User: My target is an aminopyrimidine aminohydrolase from Cytophagales: MKFTEELWEAALPIYNQIENHSFNQELKTGILPVEKFKFYIYQDSLYLADFARALATAGTKAGGSQDLLDFLEFAQNAILVERALHISYFKEYEISHDGVKAPGCFAYTNYLLSVSSFESFEVAVAGLLPCFWIYKKVGDYIYANQTKPNAYQNWIDAYAGEEFAASVEKALSICNRIAETASSATRQKMKDAYITASRLEYIFWDSAYKLEQWPV

The starting minibinder is: SEREERQRRLDKQAEGIVEELSKMEADGELDRMTDSERAIFRRFAQYGIDNLDDGNENAARLREIVEAYLDR

Structure prediction before any mutation:
């Protein structure tokens, strides 16, 4: 069994909660209140900026130039997606924002920056993987099962791009390759990072559904 | 109707993309796009092209830009 399949199985209960979360179910059926969607898009743009930084930081730890190149490309793509959100979805939904991350977004982005900065390349790759893989799986599920017509069809359709699927496949390939030569201790840290990032993915959607604010 | 509202939202999204790409065209930036930039902007432009009604002005403008600069 491939190492990423072990990661998937280890976090499957978390993935099931993400897939079944009210945010994603209501997005799928088109009944998600627009204010929760706007909150999500705004927080996603803040997340993408730091995700790009985490990807670039992880890349500097790569043992070879091809892995570095791939991670720099991932970082560039995240920045370009963030830019595209501003010229399209912010305009479509008239989103304006104060630049403030909600607690869920803050925790997630700081975890990714921390793991990419202070852990090995292997552990950082595993911690960054849910941002590719879980996001793709949820997007594909919603795309395939959406109620039509759907007020959010434009957003749902945006997840189906072949370019993103290729990036996910490359991230999985890198993770599987580096795990083959990793120690059992390193593979355990990789699994722990994957699980933690998966929990933070759940928290990110949960934060948007609750319109989460800082209590203080 | 929901169909009409979806067309209105798509048109507004496409308008944003047209505005940005037209500005980049005027500045000469479209000729200097990287493959990654072309792919991202092409994806967003192509969605409008594929889903806006025939005769939509923003869709027509996006087709022109895609053909001239983004199909590479």
């Amino acid at each position: 069994m491939k190492f990423t399949e072990e990661l998937w199985e280890a976090a499957l209960p978390i993935y099931n909660q993400i897939e079944n979360h009210s945010f994603n179910q209501e997005l799928k059926t088109g009944i998600l209140p627009v204010e929760k969607f706007k909150f999500y898009i705004y927080q996603d743009s803040l997340y993408l900026a730091d995700f790009a930084r985490a990807l670039a930081t992880a890349g500097t730890k790569a043992g070879g130039s091809q892995d570095l190149l791939d991670f720099l490309e991932f970082a560039q793509n995240a920045i370009l997606v963030e830019r595209a959100l501003h010229i399209s979805y912010f305009k479509e939904y008239e989103i304006s924002h104060d630049g403030v991350k909600a607690p869920g977004c803050f925790a997630y982005t700081n975890y990714l920056l921390s793991v990419s900065s202070f852990e090995s390349f292997e552990v950082a790759v595993a911690g960054l993987l849910p941002c590719f893989w879980i996001y793709k799986k949820v997007g594909d599920y919603i795309y395939a099962n959406q109620t039509k017509p759907n007020a959010y069809q434009n957003w749902i359709d945006a997840y189906a791009g072949e370019e993103f699927a290729a990036s996910v496949e490359k991230a999985l390939s890198i993770c599987n390759r580096i795990a083959e030569t990793a120690s059992s201790a390193t593979r355990q840290k990789m699994k722990d990072a994957y699980i933690t990032a998966s929990r933070l993915e759940y928290i990110f959607w949960d934060s948007a559904y609750k319109l989460e604010q800082w209590p203080v | 109707s929901e169909r009409e509202e979806r067309q209105r939202r798509l048109d507004k999204q496409a308008e944003g993309i047209v505005e940005e790409l037209s500005k980049m065209e005027a500045d000469g930036e479209l000729d200097r796009m990287t493959d990654s930039e072309r792919a991202i902007f092409r994806r967003f432009a192509q969605y409008g092209i594929d889903n806006l009604d025939d005769g939509n002005e923003n869709a027509a403008r996006l087709r022109e830009i895609v053909e001239a600069y983004l199909d590479r």

Where do they meet?

Advisor: The binder's first two helices lie against a mostly helical site. The target offers a nonpolar patch at Leu80, Ala84 and Ile87, charged side chains at Arg83, Lys91 and Glu92, and a polar stretch around Asn154. The binder ends at residue 72, and every target residue discussed has a higher number. All structures and binding effects here are computed, with none measured in a laboratory.

User: In binder helix 1, Arg9 rests against target Glu92, while Glu20 pairs with Arg83 and touches Ile87. Would R9M with E20D likely compromise the binder's hold?

Advisor: Yes, the predicted hold weakens, so the start remains the reference, the best design so far. No reliable bound arrangement emerges. Losing a positive charge near Glu92 or shortening the reach toward Arg83 could be responsible.

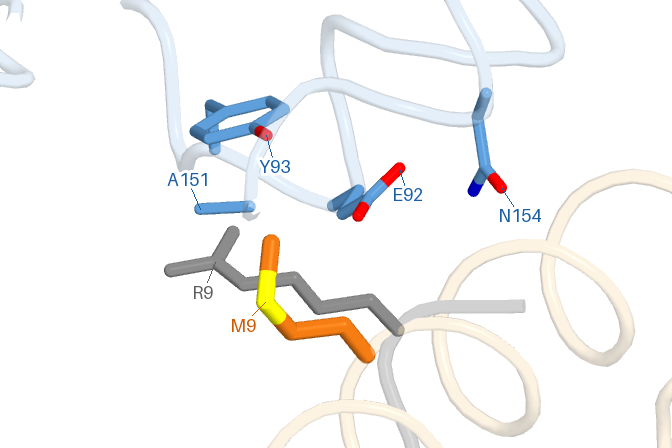
R9M near target Glu92 and Asn154, with the old side chain gray, the new one orange and target residues blue. In every panel, a dashed line is a polar contact in that particular model; the description keeps to bonds found in a majority of the models.

User: In helix 2, Phe44 touches target Ala84 and Tyr89, and Gly48 has no lasting partner. Would F44Q with G48F help or hurt?

Advisor: Help, according to the prediction, and this becomes the reference. Gln44 lies against Ala84 and Leu85 and hydrogen-bonds to Asn154, while Phe48 reaches Ser88. Binder Gln13 also gains hydrogen bonds with Ser88 and Glu92. An amide may suit this partly polar spot while the new ring fills empty space, though neither swap is tested alone.

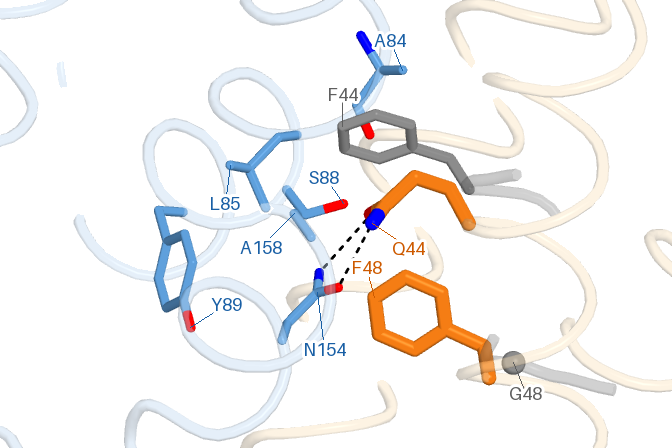
F44Q and G48F with target Ala84, Leu85, Ser88 and Asn154.

User: Binder Ile17, Ile40 and Phe48 touch Ala84, Leu80 and Ser88, respectively. Is the I17L, I40A, F48G variant better, worse or a tie?

Advisor: Worse, as modelled. Leu17 shifts to Ile87, Ala40 still meets Leu80, and Gly48 loses contact. The salt bridge from binder Glu20 to Arg83 also goes. Trimming two nonpolar side chains plausibly loosens helix 2.

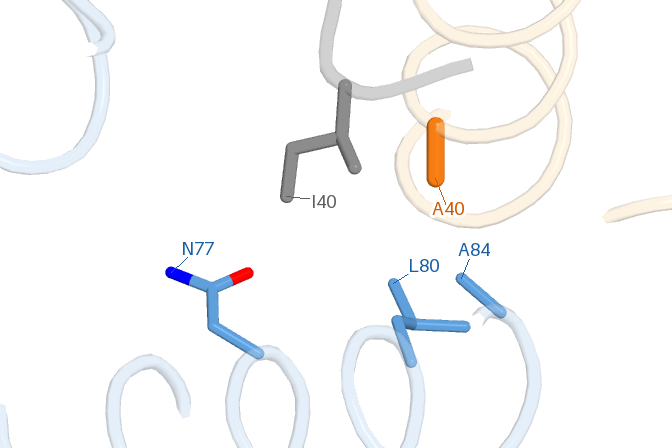
I40A beside target Asn77, Leu80 and Ala84.

User: Binder Arg9 lies against Glu92, and Glu15 forms a salt bridge with Lys91. How do you rate R9E with E15Q: helps, hurts or neutral?

Advisor: It is predicted to hurt badly, leaving no dependable placement. Glu9 may repel Glu92, while Gln15 gives up the charge that complements Lys91.

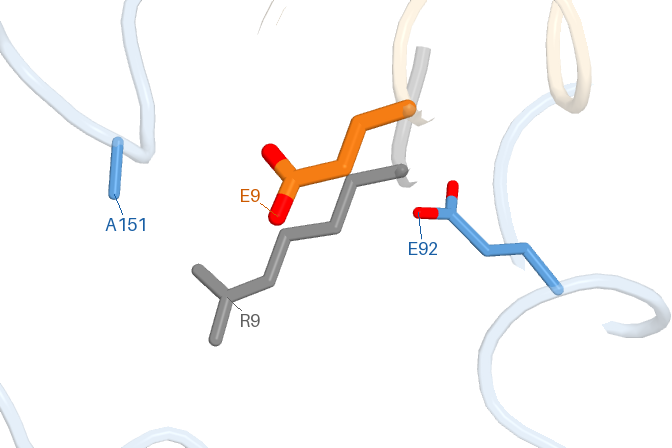
R9E near target Glu92 and Ala151.

User: Binder Arg6 grazes Pro149, and Glu37 in helix 2 leans on Leu80. Are R6V and E37Y likely to loosen the hold?

Advisor: Yes, it is expected to loosen. Val6 finds no regular partner, while Tyr37 keeps Leu80 and adds a hydrogen bond to Arg83. These contacts don't explain the decline.

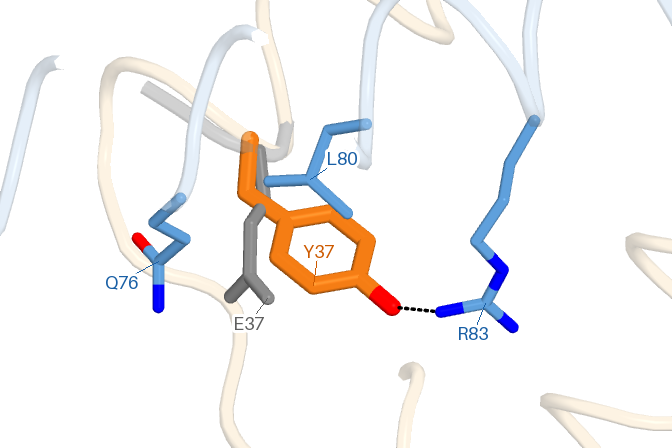
E37Y beside target Gln76, Leu80 and Arg83.

User: Binder Gln13 touches Tyr89 and hydrogen-bonds with Ser88 and Glu92, and Phe48 also meets Ser88. Would Q13R with F48I help or hurt the interaction?

Advisor: Hurt, by a large predicted margin. The binder's position becomes too uncertain to read contacts. Changing two neighbours of Ser88 together may disturb the fit, but the blame can't be divided.

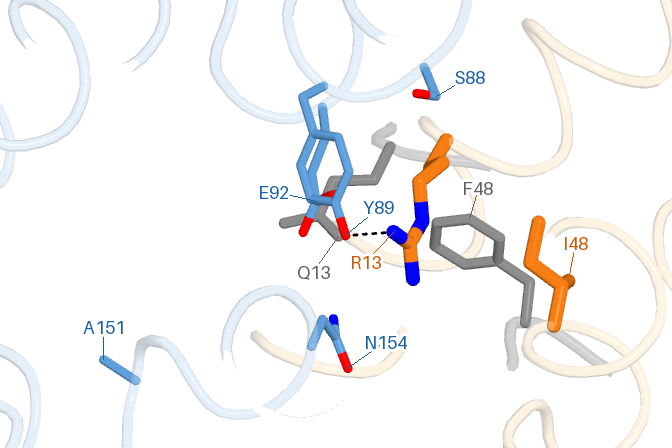
Q13R and F48I near target Ser88, Tyr89 and Glu92.

User: Binder Glu19 pairs with Lys91, close to Gln13's partners Ser88 and Glu92. Tag Q13R with E19D as better, worse or a tie.

Advisor: Far worse in the prediction, with no trustworthy bound structure. Lengthening one side chain while shortening another might misalign helix 1 along this part of the target.

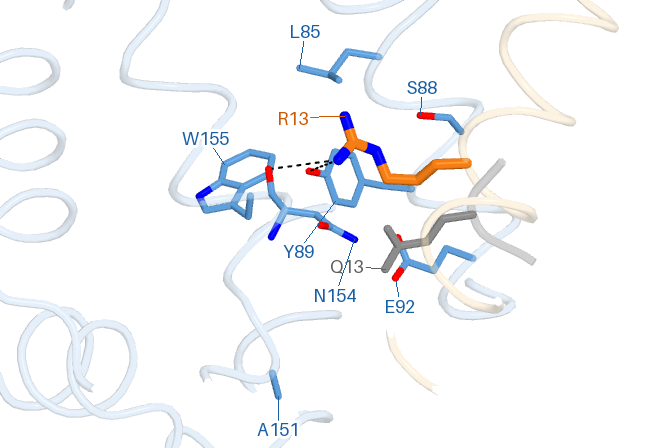
Q13R among target Ser88, Tyr89, Glu92 and Asn154.

User: Binder Glu15 pairs with Lys91, loop residue Glu29 pairs with Arg83, and Phe41 covers Arg83 and Ala84. Rate E15K, E29D and F41H together.

Advisor: They hurt predicted binding severely, and the new contacts are unresolved. Lys15 could repel Lys91, Asp29 has less reach, and histidine offers a smaller, more polar ring. Any of these might contribute.

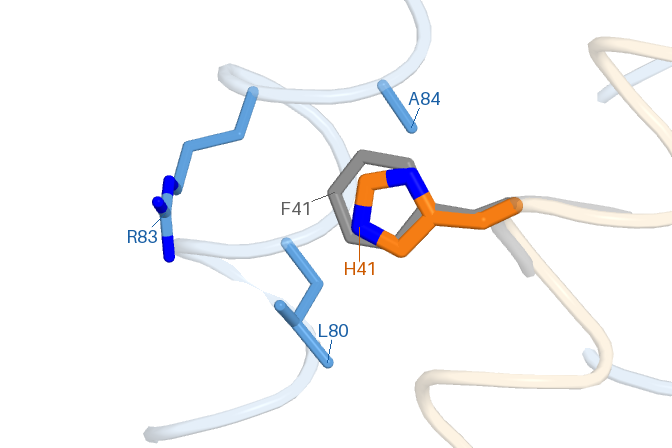
F41H near target Leu80, Arg83 and Ala84, with the variant laid onto the reference's pose.

User: In helix 1, Lys12 touches target Lys91 and Glu92, and Ile17 touches Ala84. Would K12R with I17L compromise the hold?

Advisor: Yes, the computed hold is weaker. Arg12 keeps only Glu92, Leu17 just brushes Ala84 and Ser88, and binder Phe48 leaves Ser88. Even conservative swaps seem able to unsettle the packing.

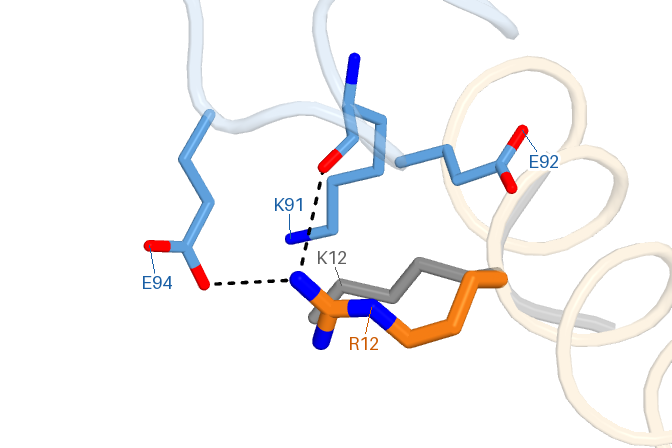
K12R beside target Lys91, Glu92 and Glu94.

User: Binder Ile40 meets Leu80, Phe48 meets Ser88, and Gln44 touches Ala84 and Leu85 while bonding to Asn154. Would I40V, Q44F and F48G help or hurt?

Advisor: Hurt, the prediction says. Val40 retains Leu80, but Phe44 keeps only Ala84 and Gly48 has no stable contact. This undoes both swaps carried so far, which probably accounts for the loss, although valine may contribute.

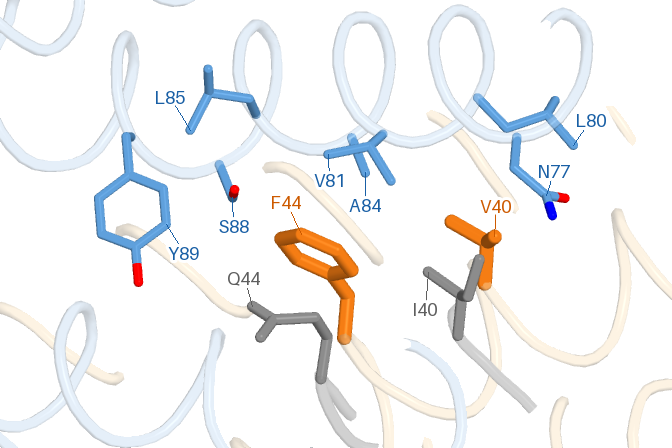
Q44F and I40V near target Leu80, Ala84 and Leu85.

User: Binder Lys12 rests on Lys91 and Glu92, while Gly16 skims Ile87 and Lys91. Is K12Y with G16D better, worse or tied?

Advisor: Much worse, as computed, with no convincing way to seat the binder. Aspartate may crowd a gap that glycine leaves open, and tyrosine removes a positive charge near acidic target residues.

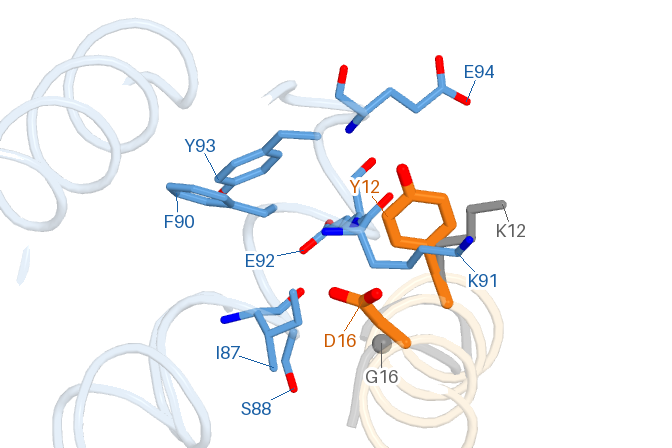
G16D and K12Y near target Ile87, Lys91 and Glu92, with the variant laid onto the reference's pose.

User: Binder Glu29 makes a salt bridge with Arg83, and Glu37 sits against Leu80. Rate E29Q with E37Q: helps, hurts or neutral?

Advisor: It helps predicted binding and becomes the reference. Gln29 holds Arg83 through a hydrogen bond, and Gln37 keeps Leu80 while bonding to Gln76. Binder Ser36 also gains a bond to Asn77. Neutral amides may be easier to bury beside the nonpolar patch, though the gain belongs to the pair.

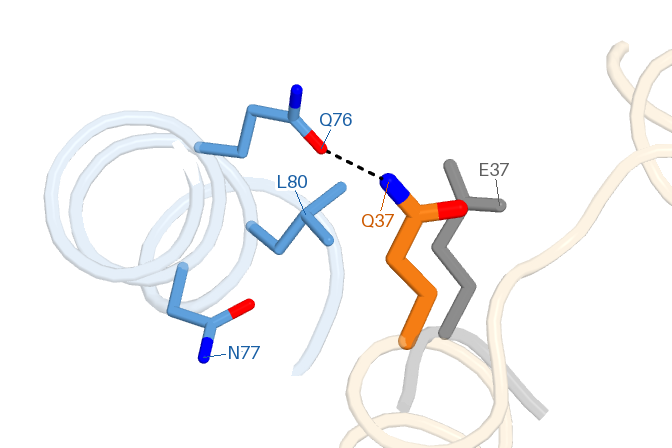
E37Q with target Gln76, Asn77 and Leu80.

User: Binder Gln13 still bonds with Ser88 and Glu92, while Glu57 in helix 3 has no persistent target contact. Would Q13R with E57P likely weaken the hold?

Advisor: Yes, a weaker hold is predicted. Arg13 forms a salt bridge with Glu92 and a hydrogen bond with Tyr89, but binder Glu15 loses its bridge to Lys91 and Phe48 leaves Ser88. Those losses may outweigh the gains, or proline may disturb helix 3.

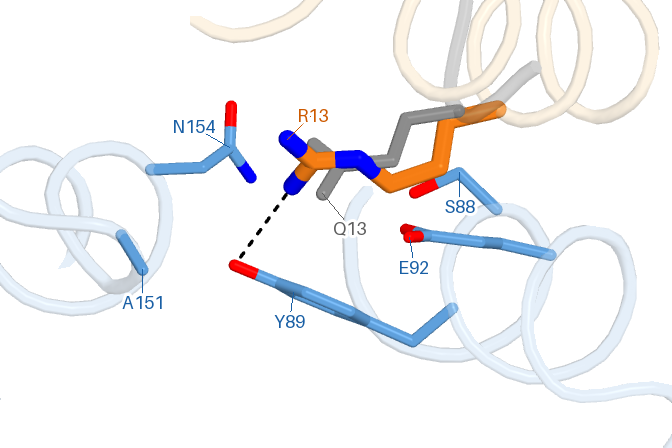
Q13R beside target Ser88, Tyr89 and Glu92.

User: Binder Ile40 touches Asn77 and Leu80, Gln44 bonds to Asn154, and Gln46 has no regular partner. Would I40L, Q44F and Q46R help or hurt?

Advisor: They are expected to hurt greatly. Leu40 moves to Val81, Arg46 stays unengaged, and Phe44 touches Ala84, Leu85 and Ala158 without the Asn154 bond. Both variants restoring Phe44 lose ground, suggesting that a polar group matters there.

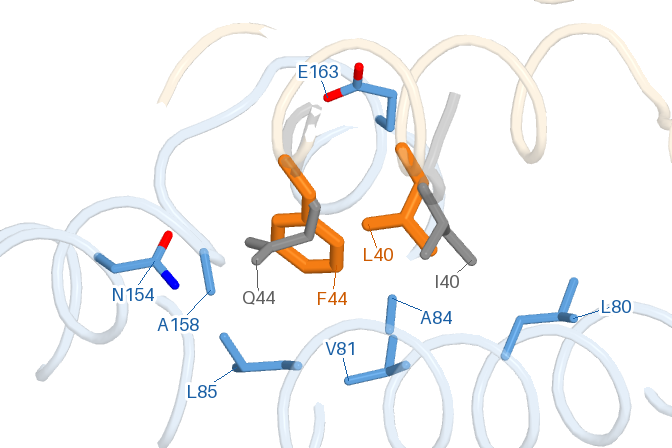
Q44F and I40L near target Val81, Ala84, Leu85 and Asn154.

User: In helix 1, Glu19 pairs with target Lys91, and Ser22 makes no lasting contact. Which tag fits E19D with S22D: better, worse or tie?

Advisor: A predicted tie, so the reference stays. Asp19 still reaches Lys91, and Asp22 has no target partner. The shorter acid seems tolerable here, so it may not by itself explain the earlier loss with Q13R.

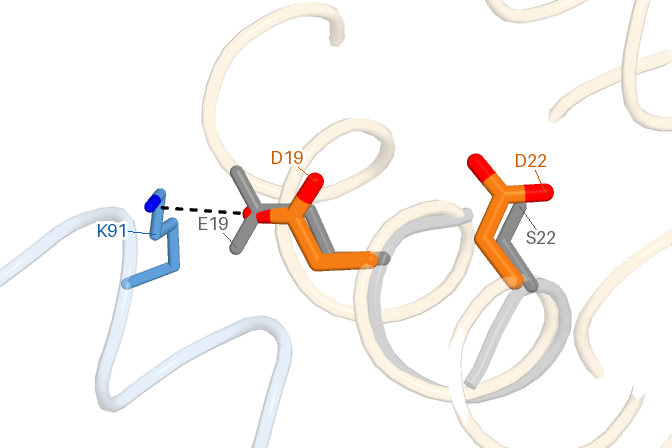
E19D and S22D with target Lys91.

User: Binder Gln13 bonds with Ser88 and Glu92, Ile17 now only grazes Ala84, Ile87 and Ser88, and Ile40 meets Asn77 and Leu80. Rate Q13R, I17L and I40M together.

Advisor: They help greatly in the prediction and are carried forward. Arg13 lies against Ser88 and Tyr89, pairs with Glu92, and hydrogen-bonds to Asn154 and the backbone of Ala151. Leu17 settles on Ala84, while Met40 spans Leu80, Val81 and Ala84. Q13R and I17L both appear in losing variants, so context seems to matter. Flexible methionine may seat the helices in a way that accommodates them, but no variant isolates it.

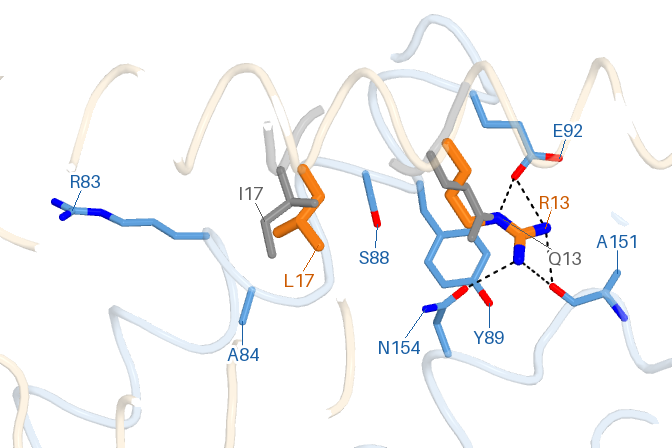
Q13R and I17L with target Ala84, Glu92, Ala151 and Asn154.

User: Which design comes out best overall?

Advisor: The one carrying Q13R, I17L, E29Q, E37Q, I40M, F44Q and G48F. It is predicted to bind far better than the start, with a confidently modelled interface.

Its sequence is: SEREERQRRLDKRAEGLVEELSKMEADGQLDRMTDSQRAMFRRQAQYFIDNLDDGNENAARLREIVEAYLDR

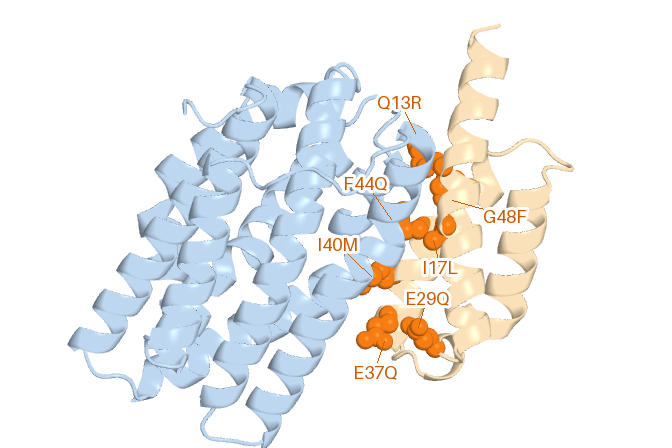
The final complex, with the target pale blue, the binder pale orange and side chains that differ from the start as orange spheres.

User: What does this target want from a binder?

Advisor: The predictions favor a nonpolar centre, with binder Leu17, Met40 and Phe41 covering the patch around target Leu80 and Ala84. Around it they favor amides, with Gln29 facing Arg83, Gln37 facing Gln76 and Asn77, and Gln44 facing Asn154, where the rings of Tyr47 and Phe48 also rest.

Complementary charges complete the modelled interface. Binder acids at 15 and 19 meet Lys91, Glu20 meets Arg83, Lys12 meets Glu94, and Arg43 meets Glu163. Arg13 links Glu92 to Ala151 and Asn154, but comes out ahead only alongside Leu17 and Met40.

The predictions argue against placing like charges opposite Lys91 or Glu92, putting aspartate at 16, restoring phenylalanine at 44, or stripping the side chain from 48. Every variant combines swaps, so these preferences are best supported in the combinations described.